Substitutions in a minibinder directed at the transcriptional regulator NrdR

The site on NrdR from unclassified Methanomassiliicoccales posed a mixed chemical problem. Its largely helical surface set small and nonpolar side chains among charged and polar ones, so a binder had to cover the former without burying the latter unpaired. All structures and binding effects were predictions from modelled interfaces, and none was measured.

Target sequence, possibly a single domain: MAYNKKFQSRSDKYKPTSNDTTRVPMLNLRRINEFKYDIREALDSKQMDPAVKQTLIASVIAKASRQSIVEAKQYVRESQANGMVTKEVSDSICYLLDRYTKFQSQMV

Starting 72-residue minibinder: SNFFEELLASPLSFEGLMEIIYELMKEFFRMFGLPEDNIEFSEEYFSEDIEFAKQYIINLKKYLEKMKKKLQ

This is the structural model for those sequences.
């Protein structure tokens, strides 16, 4: 039983970072089909149970496209630490996430 | 017949299959000690492919049954 507030103006929005200072690495959705193919191919070359491979792919895509590349990498590292995936698999997925990252701002 | 044969023949909608997958993923995440309360999966990964979603449910349920037997 916590605090219950029936009306909210904009106080509950996740911090609205101005576009000129925010650099959130996200999965490049314009290349989502290319990413899906590459990650599936990379994992199909490993000896993993089909259920583990399919669950990992579906979860990584969701986190990278809805939250951020950072959150997706954290999930992958937690999966490695808990024994779900090997280090080789974890490194491969993180590499692919970096290749398909889209930044909102850039520097030279 | 068994659960798998009934599933394959079932007229379940894609949304209904996603609900089943979500429940099975909670069990899967619990097995690996991953957080269950923040499970996300891409429905686009299935591309509204009913047969693929059913096959995934079968794979996941078989895996869970195998691993539960080992923990007994």
């Amino acid at each position: 039983m916590a605090y219950n507030k029936k009306f909210q103006s904009r106080s509950d929005k996740y911090k609205p970072t101005s576009n000129d200072t925010t650099r959130v690495p996200m999965l490049n959705l314009r290349r989502i089909n290319e990413f899906k193919y590459d990650i599936r191919e990379a994992l199909d070359s490993k000896q993993m149970d089909p259920a583990v491979k399919q669950t990992l792919i579906a979860s990584v895509i969701a986190k990278a496209s809805r939250q951020s590349i950072v959150e997706a990498k954290q999930y992958v590292r937690e999966s490695q630490a808990n024994g779900m995936v090997t280090k080789e698999v974890s490194d491969s997925i993180c590499y692919l996430l970096d290749r398909y990252t889209k930044f909102q701002s850039q520097m030279v | 017949s068994n659960f798998f044969e009934e599933l394959l023949a079932s007229p379940l909608s894609f949304e209904g299959l996603m609900e089943i997958i979500y429940e099975l993923m909670k069990e899967f995440f619990r097995m690996f000690g991953l957080p269950e309360d923040n499970i996300e999966f891409s429905e686009e990964y299935f591309s509204e492919d009913i047969e693929f979603a059913k096959q995934y449910i079968i794979n996941l349920k078989k895996y869970l049954e195998k691993m539960k037997k080992k923990l007994q």

The starting design served as the first lead, and each candidate was built from the current lead and compared with it. Substitutions and unqualified residues belong to the binder; target residues are marked as such.

1. With F41A, S42I, Y45W and L60F together, predicted binding fell sharply. Loop residue F41 had rested on target A58, whereas alanine touched only target R66. Isoleucine lost the backbone hydrogen bond between S42 and target A58. In helix 3, tryptophan reached target K36 but left target Q54 and I57, and position 60 remained marginal. The pose shifted, possibly because the resized side chains no longer fitted around target A58.

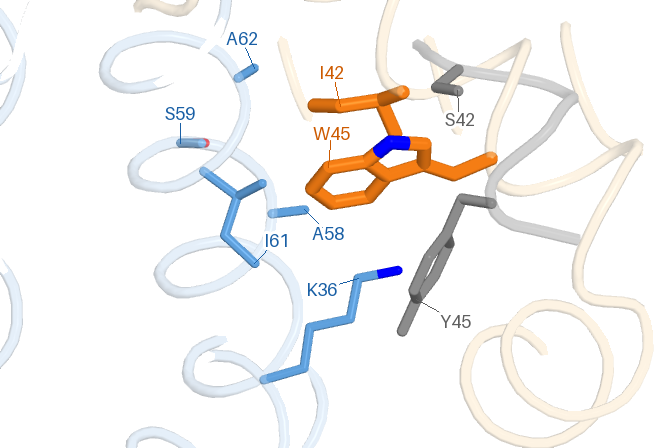
Y45W and S42I near target K36, A58, I61 and A62, with the old binder laid onto the new pose (old side chains gray, new ones orange, target residues blue). Dashes in these pictures mark polar contacts in a single prediction; a bond that most other predictions lack is treated as absent in the text.

2. Against the current lead, L34N greatly lowered predicted affinity. This loop leucine had packed against target E78, and the variant could not be placed with confidence. A shorter, polar amide was probably a poor cover for the aliphatic part of that glutamate.

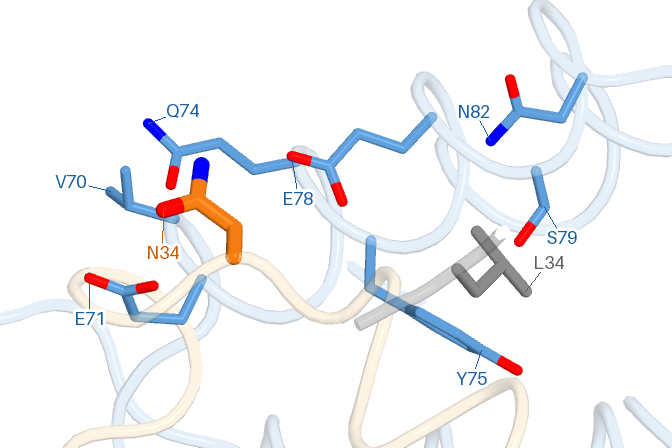
L34N laid onto the earlier pose, near target Y75, E78, S79 and N82.

3. F29P was predicted to be highly detrimental to binding. F29, in helix 2, had leaned on target Y75, and no reliable pose emerged without it. Proline removed both an aromatic ring and a backbone hydrogen-bond donor, so lost packing or a distorted helix could have been responsible.

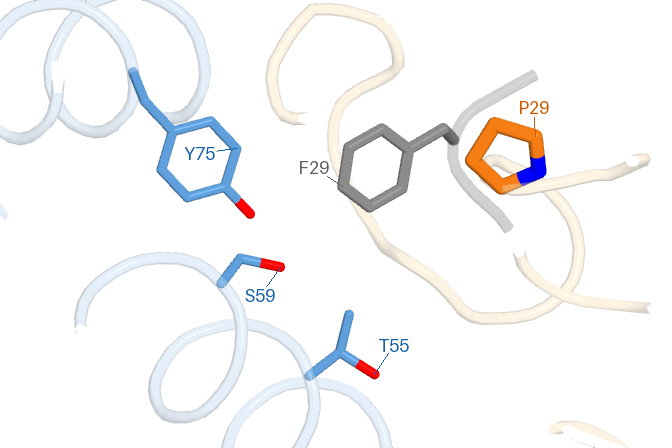
F29P laid onto the earlier pose, near target T55, S59 and Y75.

4. Predicted affinity for the Y63F variant stayed about the same. Either ring at this helix 4 position packed against target D49, A51 and V52, suggesting that the hydroxyl contributed little in this background. The starting design remained the lead.

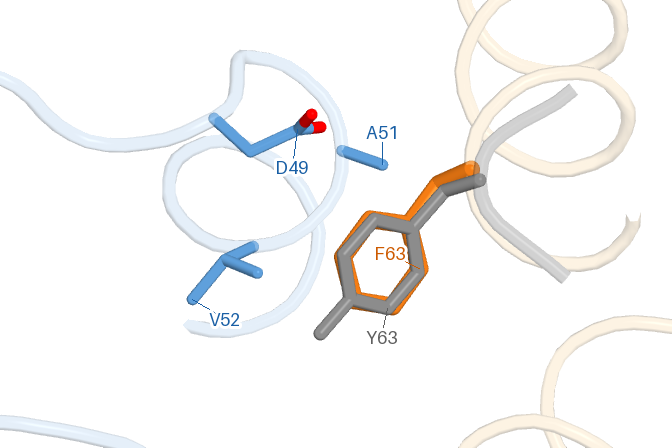
Y63F beside target D49, A51 and V52.

5. M25T, F41D, Y56T and L60M were together predicted to reduce affinity severely, and the binder's placement became uncertain. M25 and L60 had only grazed the target, but F41 had covered target A58, and Y56 in helix 4 had packed on target Q54 and T55, hydrogen bonding to the latter. Exchanging both rings for small polar groups was a plausible cause, although no substitution was isolated.

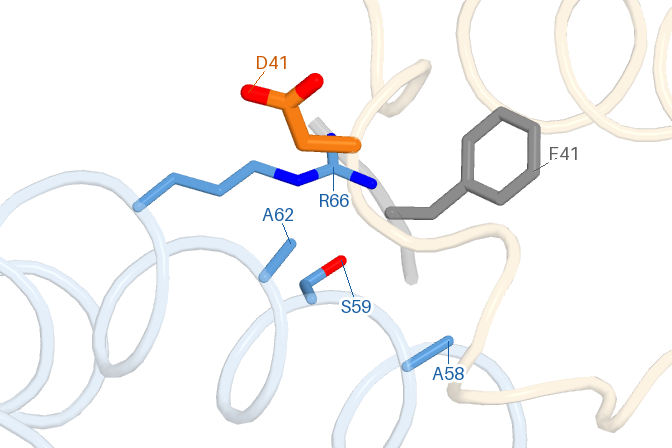
F41D laid onto the earlier pose, near target A58, S59, A62 and R66.

6. When F32Q was assessed, the binder outperformed the current lead in predicted binding and replaced it. At the end of helix 2, phenylalanine had covered target G83 and M84; glutamine touched only the methionine. The G33 backbone gained a hydrogen bond to target N82, while F46 and F52 met target A58 and Q54, respectively. Backbone bonds to target R66 and K36 were lost. The benefit may have come from this resettling more than from the amide itself.

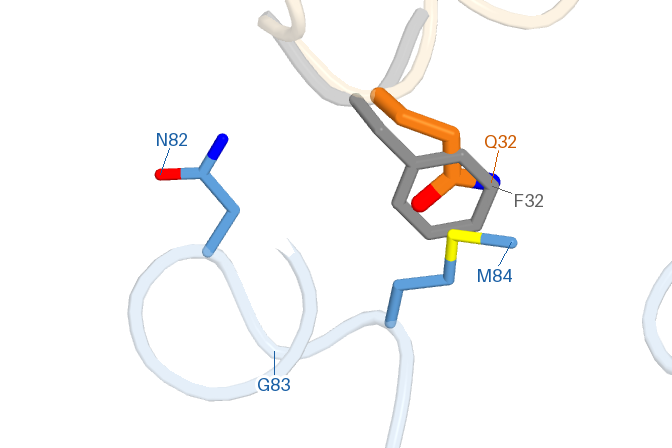
F32Q beside target N82, G83 and M84.

7. With L34F, E40R, Y45L and F52S, predicted binding dropped steeply. F34 added contact with target Y75, but L45 exchanged target I57 for Q54, and S52 no longer held target Q54. In the loop, arginine lost the E40 hydrogen bond to target Q67 and lay against target K63. Like-charge repulsion and reduced aromatic packing may both have contributed.

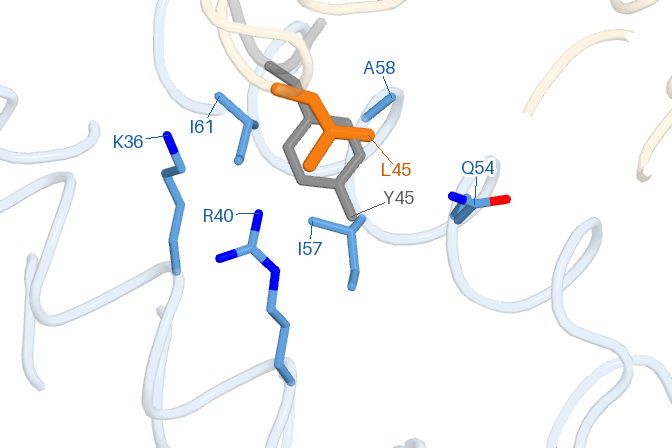
Y45L near target K36, R40, Q54, I57, A58 and I61.

8. Relative to the current lead, E40Q, F41K, Y45V and Y63N markedly lowered predicted affinity and left no dependable pose. The set neutralized the partner of target Q67 and removed rings that had covered target I57, A58 and the patch around V52. Such a loss of nonpolar surface probably mattered, but individual effects could not be separated.

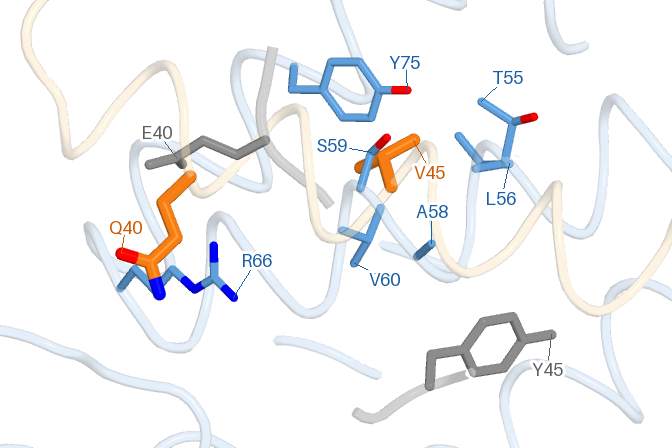
Y45V and E40Q laid onto the earlier pose, near target T55, A58, S59 and R66.

9. Y63F, now in the Q32 background, was predicted to be strongly detrimental. The ring kept target D49, A51 and V52, so local contacts did not explain the result. Elsewhere, the G33 bond to target N82 and the F46 contact with target A58 disappeared, while some starting contacts returned.

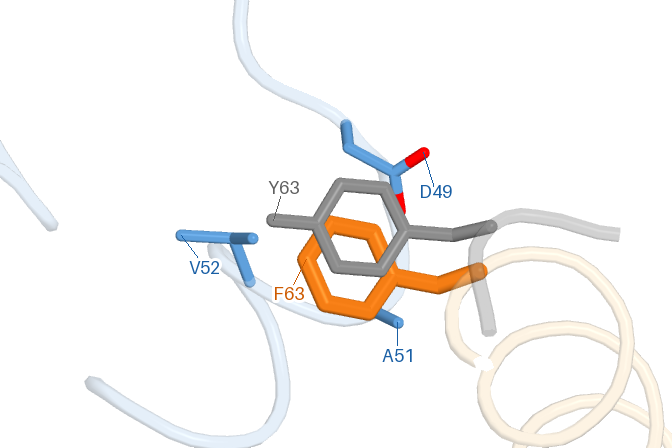
Y63F with target D49, A51 and V52.

10. Predicted affinity for the E36D variant went up, and it became the lead, retaining F32Q. Neither acid at this loop position made steady target contact. Y45 gained packing on target K36 and Y56 on target A51, although G33 lost its bond to target N82. The shorter side chain may have acted indirectly, through the shape of the loop.

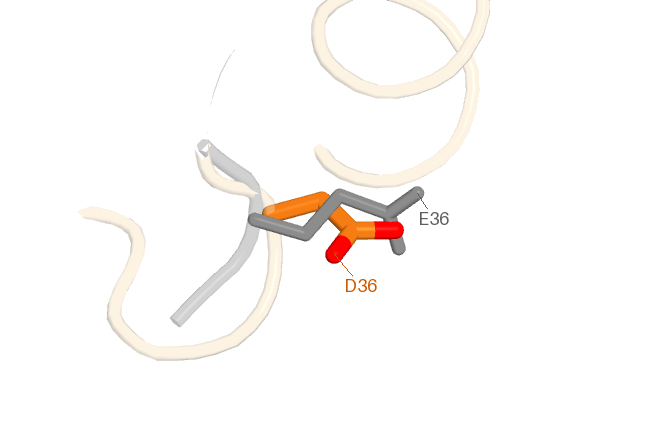
E36D, with no target residue close enough to be drawn.

11. Y63F, compared with the lead carrying Q32 and D36, was predicted to reduce affinity greatly. Phenylalanine added target A51 to the tyrosine's contacts with target D49 and V52. However, the lead's salt bridge from E44 to target K36 and hydrogen bond from Y45 to target R40 were both lost. The cost appeared to arise away from the substitution, by an unclear route.

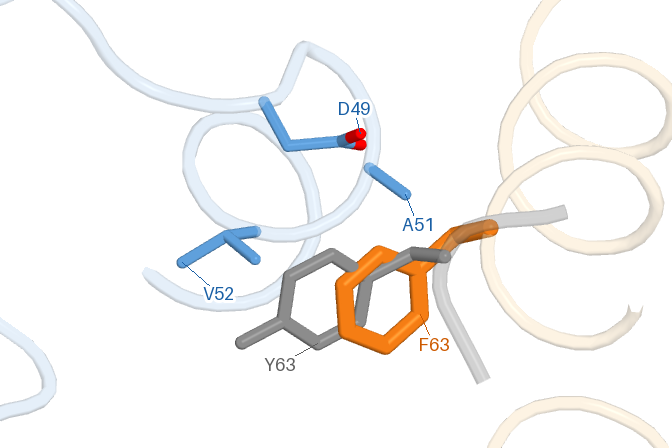
Y63F next to target D49, A51 and V52.

12. On assessment of S42D, the binder underperformed the current lead in predicted binding. Aspartate preserved the serine's backbone bond to target A58 and packing on target I61, and added a salt bridge to target K36. Meanwhile, E40 lost its salt bridge to target K63, and Y45 lost its packing on target K36 and bond to target R40. The new ion pair apparently cost more than it supplied.

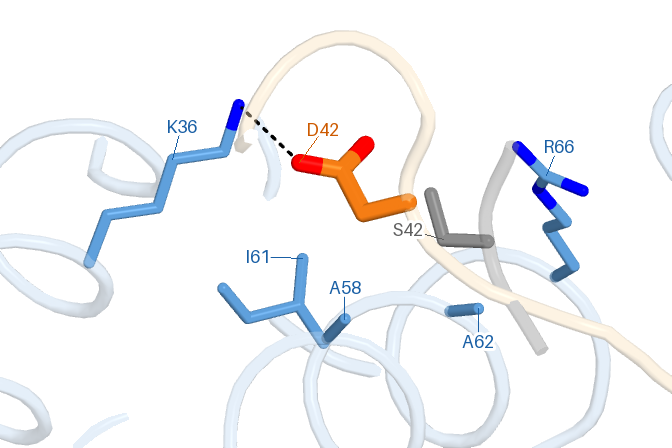
S42D near target K36, A58, I61, A62 and R66.

13. With F29Y, Q32K, E40F and L60S, predicted binding declined steeply, and no trustworthy pose was obtained. Phenylalanine could not reproduce the polar links from E40 to target K63 and Q67, one possible cause. The set also added a hydroxyl to the ring facing target Y75, put a charge near target M84 and removed the leucine covering target A51.

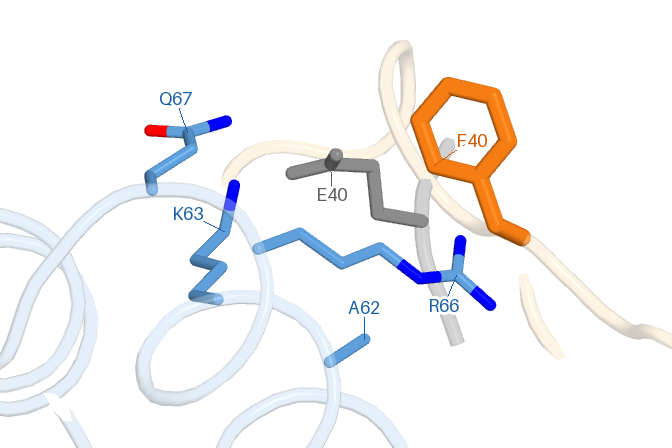
E40F laid onto the earlier pose, near target A62, K63, R66 and Q67.

14. With the current lead as baseline, F41L lowered predicted affinity. Leucine left target A58 and merely brushed target R66. The pose shifted, breaking the S42 backbone bond to target A58 and the E40 salt bridge to target K63. This single substitution suggested that hydrophobicity was insufficient, and that the ring's size or flat shape helped seat the loop.

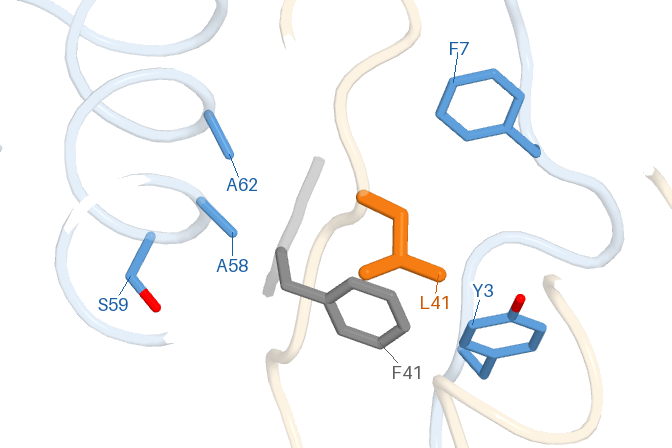
F41L near target Y3, F7, A58, S59 and A62.

15. F29L, F41M, Y45F and Y63R were predicted to be very detrimental in combination, with no well-defined complex. Rings were removed from target Y75, A58 and V52. Position 45 stayed aromatic but gave up its hydroxyl, where tyrosine had hydrogen bonded to target R40 and Q54. Any of these losses could have contributed.

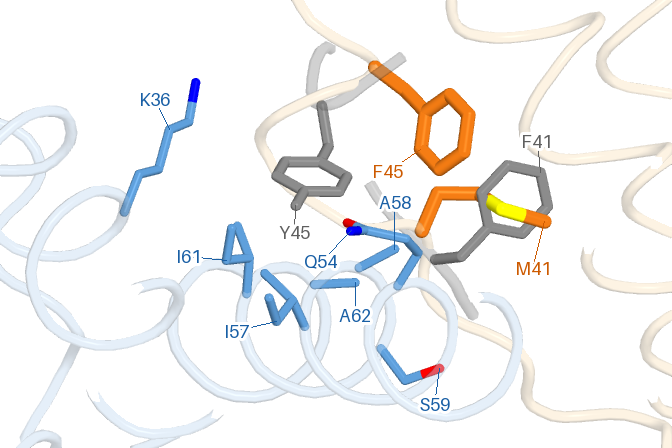
Y45F and F41M laid onto the earlier pose, near target K36, Q54, I57, A58 and I61.

16. Predicted affinity for the F41D, E44W, Y45T and N59F variant went far down, and its pose was unresolved. N59 had been peripheral, near target P50 and A51. The other substitutions removed the ring on target A58, the acid paired with target K36 and the broad tyrosine contact, probably undermining the loop and helix 3 together.

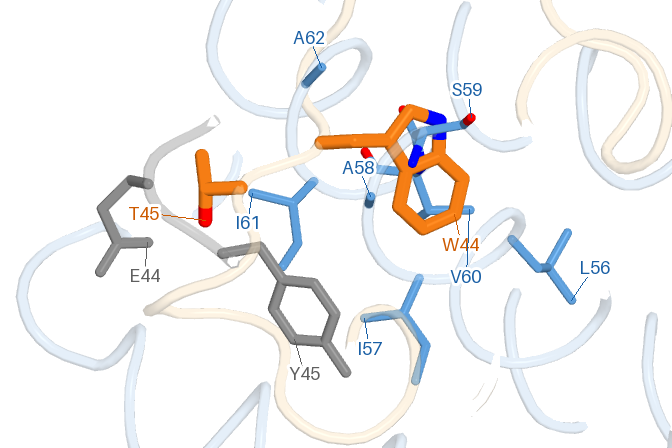
Y45T and E44W laid onto the earlier pose, near target I57, A58, S59, I61 and A62.

17. F28M, Q32F, Y56H and Y63F were together predicted to enhance affinity over the current lead, and were carried forward. In helix 2, flexible methionine kept the contacts of F28 with target V52, T55 and M84 and added target A51. The restored F32 covered target G83 and M84, and its backbone and that of G33 bonded to target N82. H56 kept target A51 and Q54 but released target T55, while F63 added target A51. Fuller packing at these patches may have helped, but no substitution could be credited alone.

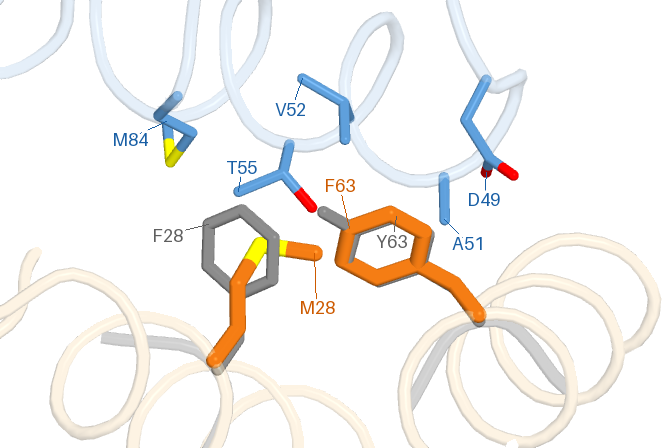
F28M and Y63F near target D49, A51, V52, T55 and M84.

Candidate 17 was the best design overall, with a confidently modelled interface and far better predicted binding than the start. Its net substitutions were F28M, E36D, Y56H and Y63F.

Final sequence: SNFFEELLASPLSFEGLMEIIYELMKEMFRMFGLPDDNIEFSEEYFSEDIEFAKQHIINLKKFLEKMKKKLQ

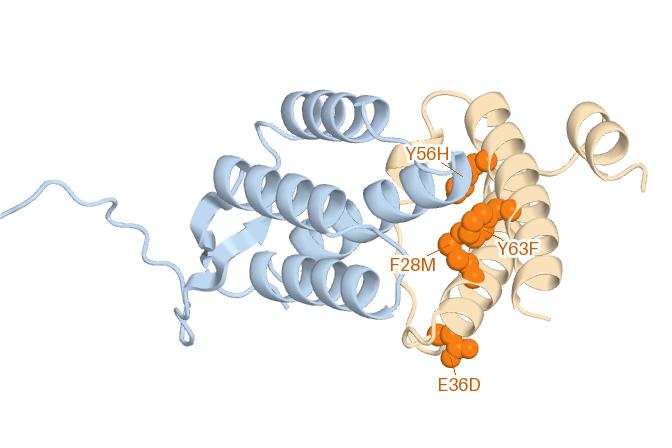
The final complex, with the target pale blue, the binder pale orange and side chains that differ from the start as orange spheres.

Overall, the predictions favored aromatic cover around target A58, with phenylalanine at 41 and tyrosine at 45, the latter also bonding to target R40 and Q54. Between them, the small, neutral S42 paired its backbone with target A58. Nonpolar residues suited the neighbouring surface: F29 on target Y75, L34 on target E78, M28 on target V52 and M84, and a ring at 63 over target A51 and V52. Polar support came from E40 with target Q67, E44 with target K36 and K66 with target D49, and aspartate was preferred at the noncontacting position 36. The evidence for positions 28, 40, 44, 45 and 56 came only from combined substitutions, and position 66 was never varied.

The predictions disfavored proline at 29, asparagine at 34, leucine at 41, aspartate at 42 and sets that stripped several interface rings. They also cautioned against transferring substitutions between backgrounds: Y63F was costly in both candidates with Q32, yet tolerated in both with F32.